Scientist: The binder covers a surface of the bacterial co-chaperonin GroES where a charged, lysine-bearing loop and a tyrosine-bearing loop lie beside a hydrophobic patch of strands.

The target sequence is: MSVRPLHNKILVERDEAEGRTESGIYLPESSKDRPKTGTIKAVGDGSLNTETGERIPLTVKAGDRVIFSSYAGTEIKLDGEELLIMSEDDILAIID

The starting antibody Fv is: VH: EVQLVESGGGLVQPGGSLKLSCAASGFTFSDYDINWVRQAPGKGLEWVARIFQKITFYDTYYADSVKDRFTISRDDSKNTAYLQMNNLKTEDTAVYYCARDDDETDSAFAYWGQGTLVTVSS VL: QTVVTQEPSLTVSPGGTVTLTCGSSTGAGIGGYRANWVQQKPGQAPRGLIGSTFRRSSGTPARFSGSLLGGKAALTLSGVQPEDEAEYYCLLVEPSAAVFGGGTKLTVL

Colleague: Every structure and every effect on binding here is computed rather than measured. HC and LC mark the binder's heavy and light chains, each numbered sequentially.

Scientist: Take HC T28S/LC E94Y. HC T28 has no steady target contact, and LC E94 only grazes target Y71. True or false: this pair is predicted to favor binding over the start.

Colleague: True, and it becomes the working design. HC S28 still has no steady contact, and LC Y94 still grazes target Y71. Elsewhere, HC R50 now rests against that tyrosine, while HC T105 leaves target D33. The benefit may be indirect, and neither replacement can take the credit alone.

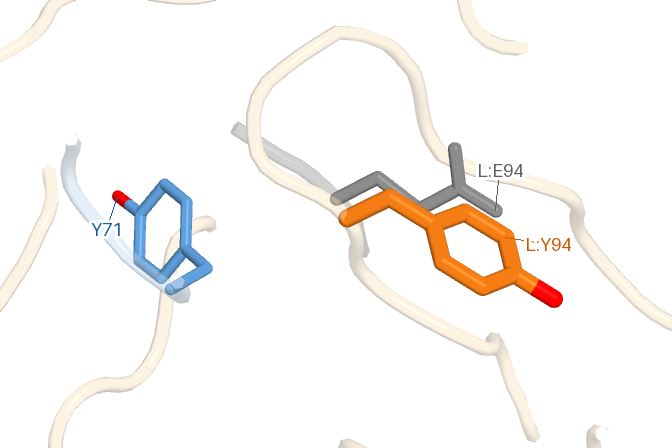
LC E94Y beside target Y71, with the old side chain gray, the new one orange and target residues blue. Here and below, any dashes link polar atoms that lie close in one sampled model; the text counts only contacts that most of the models share.

Scientist: HC Q53, in CDR-H2, hydrogen-bonds to target K32 and lies against target K36. Up, down or flat: where does predicted binding go with HC Q53R?

Colleague: Far down, so glutamine stays. The variant has no reliable placement on the target. Arginine probably suffers from bringing positive charge next to those lysines.

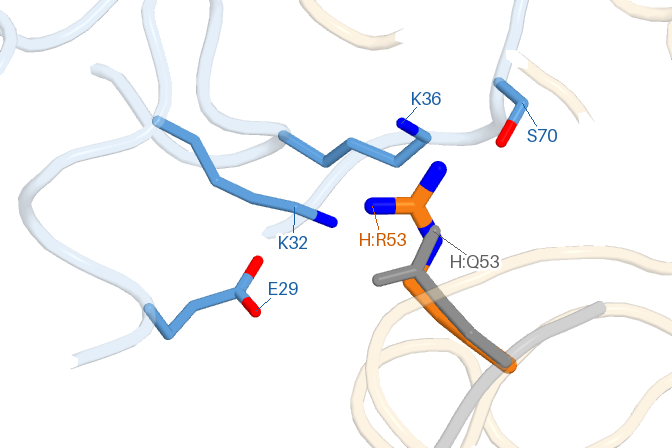
HC Q53R laid onto the earlier pose, with target E29, K32, K36 and S70.

Scientist: HC Y32, in CDR-H1, packs against target K32. What would you expect HC Y32D to do to binding strength, if anything?

Colleague: I expect it to weaken binding greatly, and no dependable bound structure emerges. An acid near lysine sounds attractive, but aspartate presumably cannot replace the broad ring against the lysine's hydrocarbon stem.

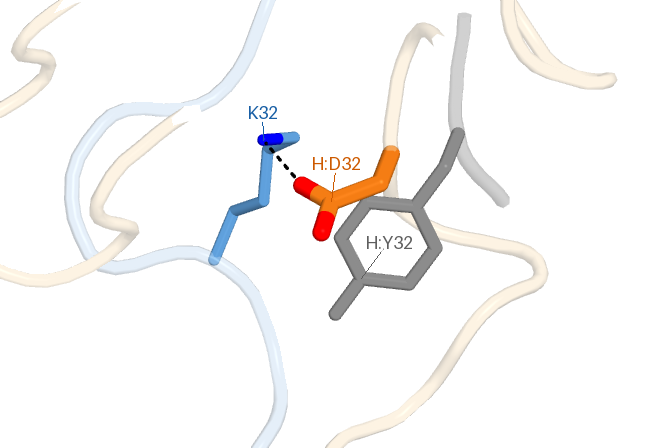
HC Y32D beside target K32.

Scientist: HC D33, in CDR-H1, hydrogen-bonds to target S70 and Y71. LC R55, in CDR-L2, forms a salt bridge with target E75 but sits near the like-charged target R34. How is predicted binding affected by HC D33L/LC R55Y?

Colleague: Very negatively, and the new contacts are too uncertain to read. Leucine cannot make those side-chain hydrogen bonds, and tyrosine cannot make the salt bridge, so either loss could be responsible.

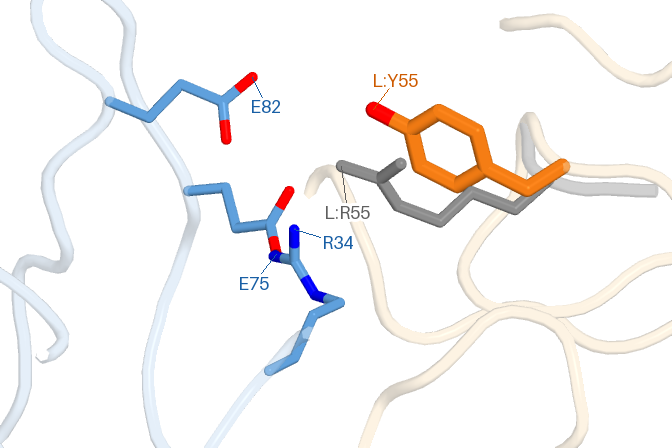
LC R55Y laid onto the earlier pose, with target R34, E75 and E82.

Scientist: Consider HC Q53D/LC Y94E. The glutamine touches target K32 and K36, and the tyrosine brushes target Y71. Is the modelled binding weaker or stronger?

Colleague: Stronger, and both enter the working design, which restores the starting light chain. HC D53 forms salt bridges with target K32 and K36. Target K36 also gains a salt bridge from HC D33 and a hydrogen bond from HC T56, while HC D101 pairs with target K32. Acids gathering around the lysines are a plausible explanation, though HC Q53D is not tested alone.

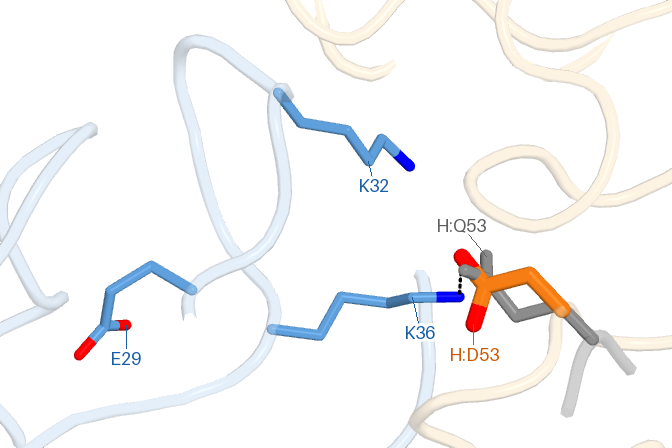
HC Q53D with target E29, K32 and K36.

Scientist: HC E104, in CDR-H3, sits near the like-charged target D33, and LC S96 has no lasting contact. Is complex formation predicted to be favored or disfavored by HC E104Y/LC S96N?

Colleague: Disfavored, so neither is kept. HC Y104 lies against target R14 and R34, and LC N96 has no steady partner. However, HC D103 loses its packing with target K32, and LC R55 loses its salt bridge to target E75. Those losses may outweigh what the ring adds.

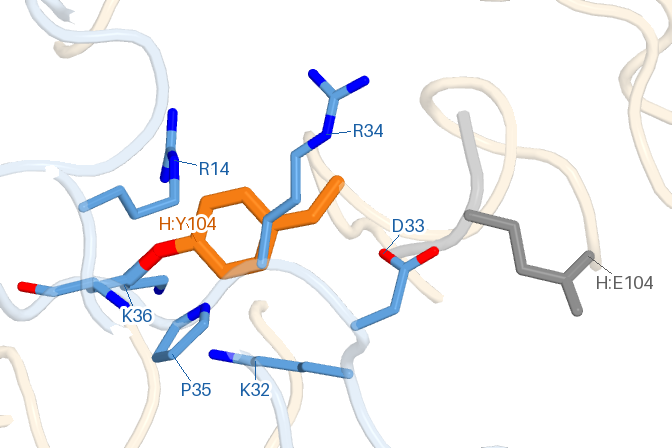
HC E104Y, with the old binder laid onto the new pose, near target R14, D33 and R34.

Scientist: HC R50, in CDR-H2, rests on target Y71. HC D103, in CDR-H3, touches target K32 and D33, sharing the latter's charge. True or false: HC R50I/HC D103Q is predicted to favor binding over the working design.

Colleague: False; it is predicted to disfavor binding heavily, with no trustworthy arrangement of the complex. Isoleucine may fall short of the tyrosine, or the lysine-bearing loop may prefer an acid opposite it.

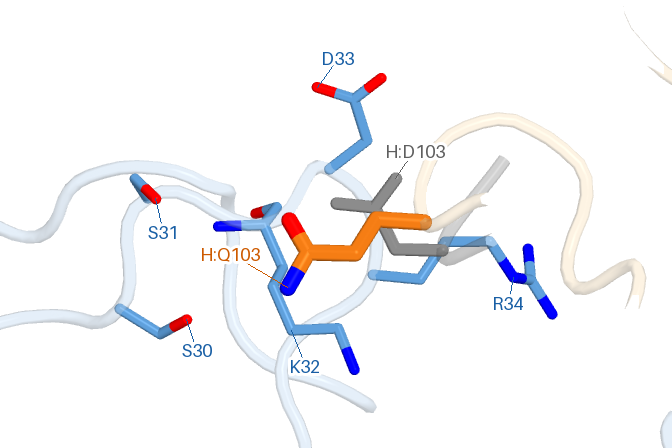
HC D103Q laid onto the earlier pose, with target K32, D33 and R34.

Scientist: HC D33 now has a salt bridge to target K36 as well as hydrogen bonds to target S70 and Y71, while LC E94 skims that tyrosine. Does HC D33M/LC E94Y send computed binding up, down or leave it flat?

Colleague: Sharply down, with no credible contacts to describe. LC Y94 appears in an earlier working design, so suspicion falls on methionine, which lacks the acid's charge and oxygens. The pair alone cannot prove that.

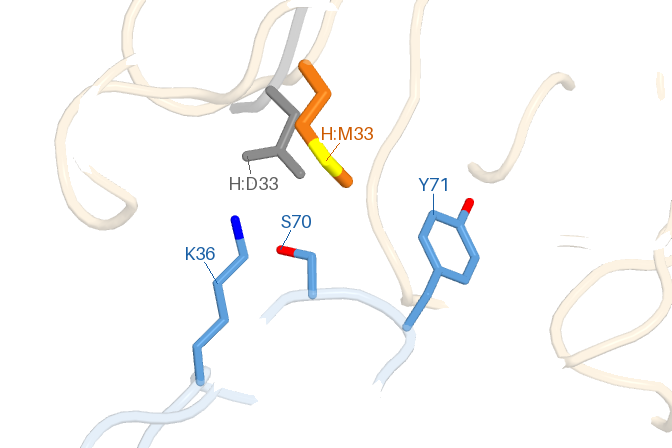
HC D33M with target K36, S70 and Y71.

Scientist: Return to HC R50, against target Y71, and HC D103, against target K32 and D33. What do you expect HC R50I/HC D103K to do to binding?

Colleague: The prediction is much weaker binding, with the binder's position unresolved. Lysine could complement target D33, but target K32 and R34 flank that acid and may repel it. Both designs that replace HC D103 also carry HC R50I, which alone might explain them.

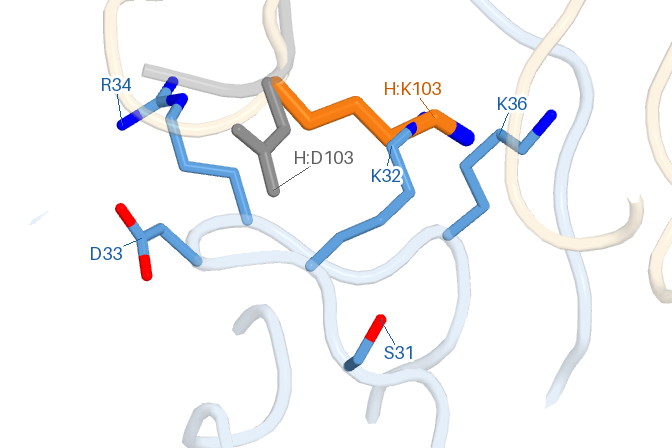
HC D103K laid onto the earlier pose, with target K32, D33, R34 and K36.

Scientist: How is predicted binding affected by HC D33E, which lengthens the acid that meets target K36, S70 and Y71?

Colleague: Very negatively, and no convincing complex forms in the prediction. The charge is unchanged, so geometry seems to matter. One extra methylene may push the carboxylate out of line with its partners.

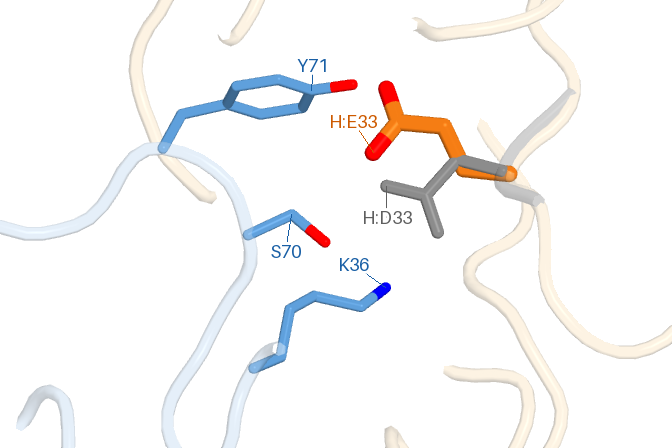
HC D33E laid onto the earlier pose, with target K36, S70 and Y71.

Scientist: HC F57, in CDR-H2, covers target I67, L92 and A93 on the strands. Weaker or stronger: the predicted binding with HC F57S?

Colleague: Much weaker, with no secure placement. Small, polar serine probably leaves exposed the hydrophobic patch that phenylalanine buries.

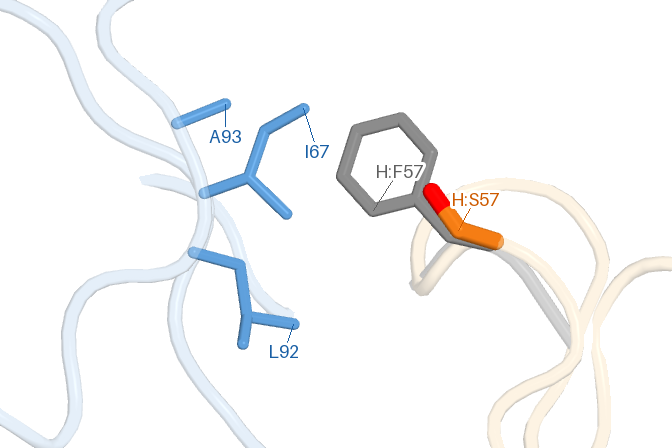
HC F57S laid onto the earlier pose, with target I67, L92 and A93.

Scientist: HC Y32 leans on target K32, and HC D59, in CDR-H2, just reaches target L92. Is modelled complex formation favored or disfavored by HC Y32N/HC D59P?

Colleague: Strongly disfavored, and the interface is left undefined. Losing the ring would fit the HC Y32D result, but proline could also distort the backbone of CDR-H2.

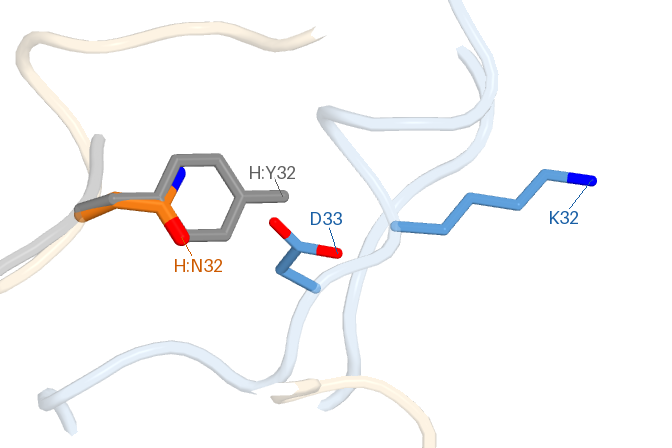
HC Y32N with target K32 and D33.

Scientist: LC A97, in CDR-L3, makes no consistent target contact. True or false: LC A97S is predicted to favor binding.

Colleague: False; predicted binding is about the same, and alanine stays. Serine finds no steady target partner either, which likely explains why its hydroxyl matters so little.

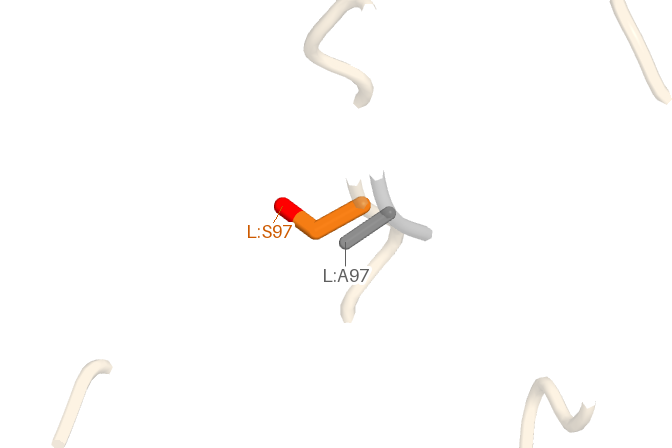
LC A97S, with no target residue close enough to draw.

Scientist: HC D33Y puts a ring where aspartate bonds to target K36, S70 and Y71. Is predicted binding up, down or flat?

Colleague: Far down, without a reliable bound structure. Tyrosine can hydrogen-bond, but it is uncharged and probably too bulky for this site.

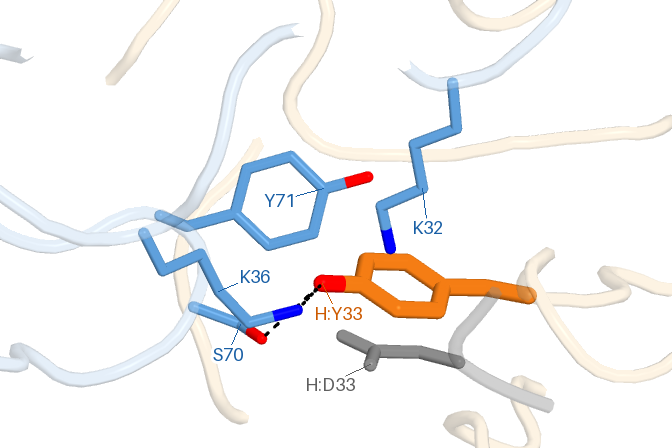
HC D33Y with target K32, K36, S70 and Y71.

Scientist: With that same aspartate and the same partners, what would you expect HC D33P to do?

Colleague: I expect much weaker binding, and again the placement is uncertain. Proline removes the carboxylate and constrains the backbone. Leucine, methionine, glutamate and tyrosine designs fare similarly, suggesting that this site needs both aspartate's charge and its short reach.

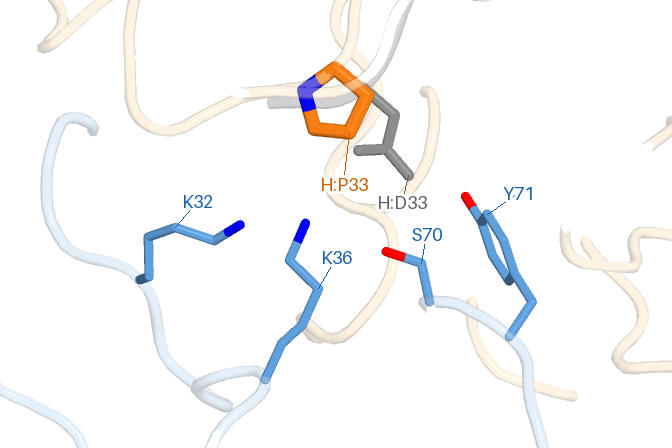
HC D33P with target K32, K36, S70 and Y71.

Scientist: HC S107, in CDR-H3, lightly touches target Y71. How is computed binding affected by HC S107T?

Colleague: Positively, so it joins the working design. Threonine itself has no steady target contact. HC D101 trades its salt bridge with target K32 for packing and a hydrogen bond with target Y71, and HC D103 gains a hydrogen bond to the backbone of target R34. Meanwhile, HC D106 loses a salt bridge to target R14, and HC A108 leaves target Y71. The branched side chain may reshape the loop, though the contacts do not settle why that helps.

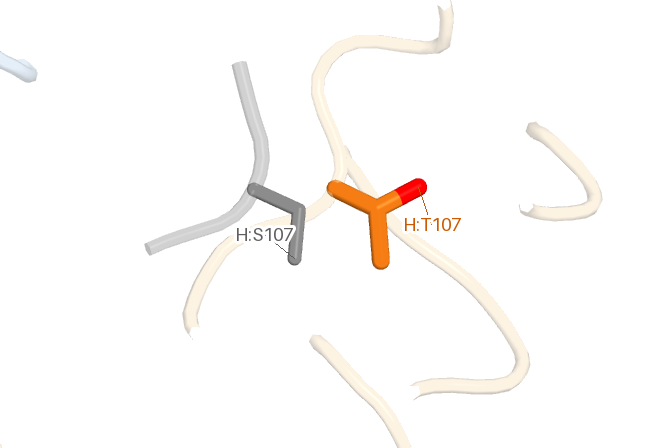
HC S107T, with no target residue close enough to draw.

Scientist: Which design is best overall?

Colleague: The one carrying HC T28S/HC Q53D/HC S107T. Its predicted binding is far better than the start's, with moderate confidence in the interface.

Its sequence is: VH: EVQLVESGGGLVQPGGSLKLSCAASGFSFSDYDINWVRQAPGKGLEWVARIFDKITFYDTYYADSVKDRFTISRDDSKNTAYLQMNNLKTEDTAVYYCARDDDETDTAFAYWGQGTLVTVSS VL: QTVVTQEPSLTVSPGGTVTLTCGSSTGAGIGGYRANWVQQKPGQAPRGLIGSTFRRSSGTPARFSGSLLGGKAALTLSGVQPEDEAEYYCLLVEPSAAVFGGGTKLTVL

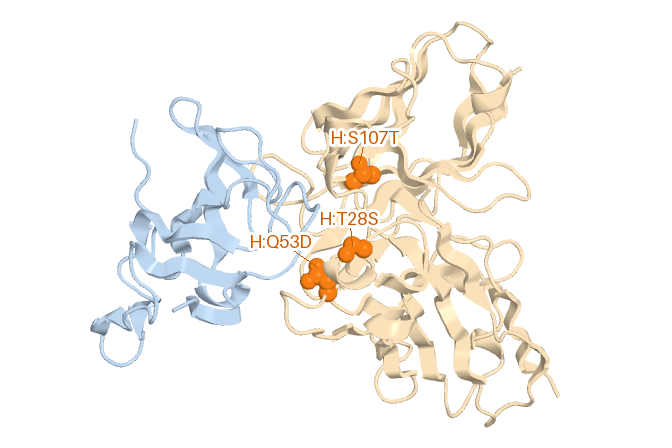
The whole final complex, with the target pale blue, the binder pale orange and side chains that differ from the start as orange spheres.

Scientist: What does this target want from a binder?

Colleague: The predictions favor short acids facing target K36: aspartate at HC 33, which also hydrogen-bonds to target S70, and probably aspartate at HC 53. They favor aromatic rings too, with HC F57 over target I67, L92 and A93, and HC Y32 against target K32. Target Y71 is held by HC R50, HC D101, LC R34, LC V93 and LC P95, though their separate contributions are unresolved. Threonine is preferred to serine at HC 107, apparently indirectly.

The predictions argue against arginine at HC 53, small polar substitutes for either ring, and replacing HC R50 and HC D103 together. Most consistently, they argue against replacing HC D33, even with glutamate.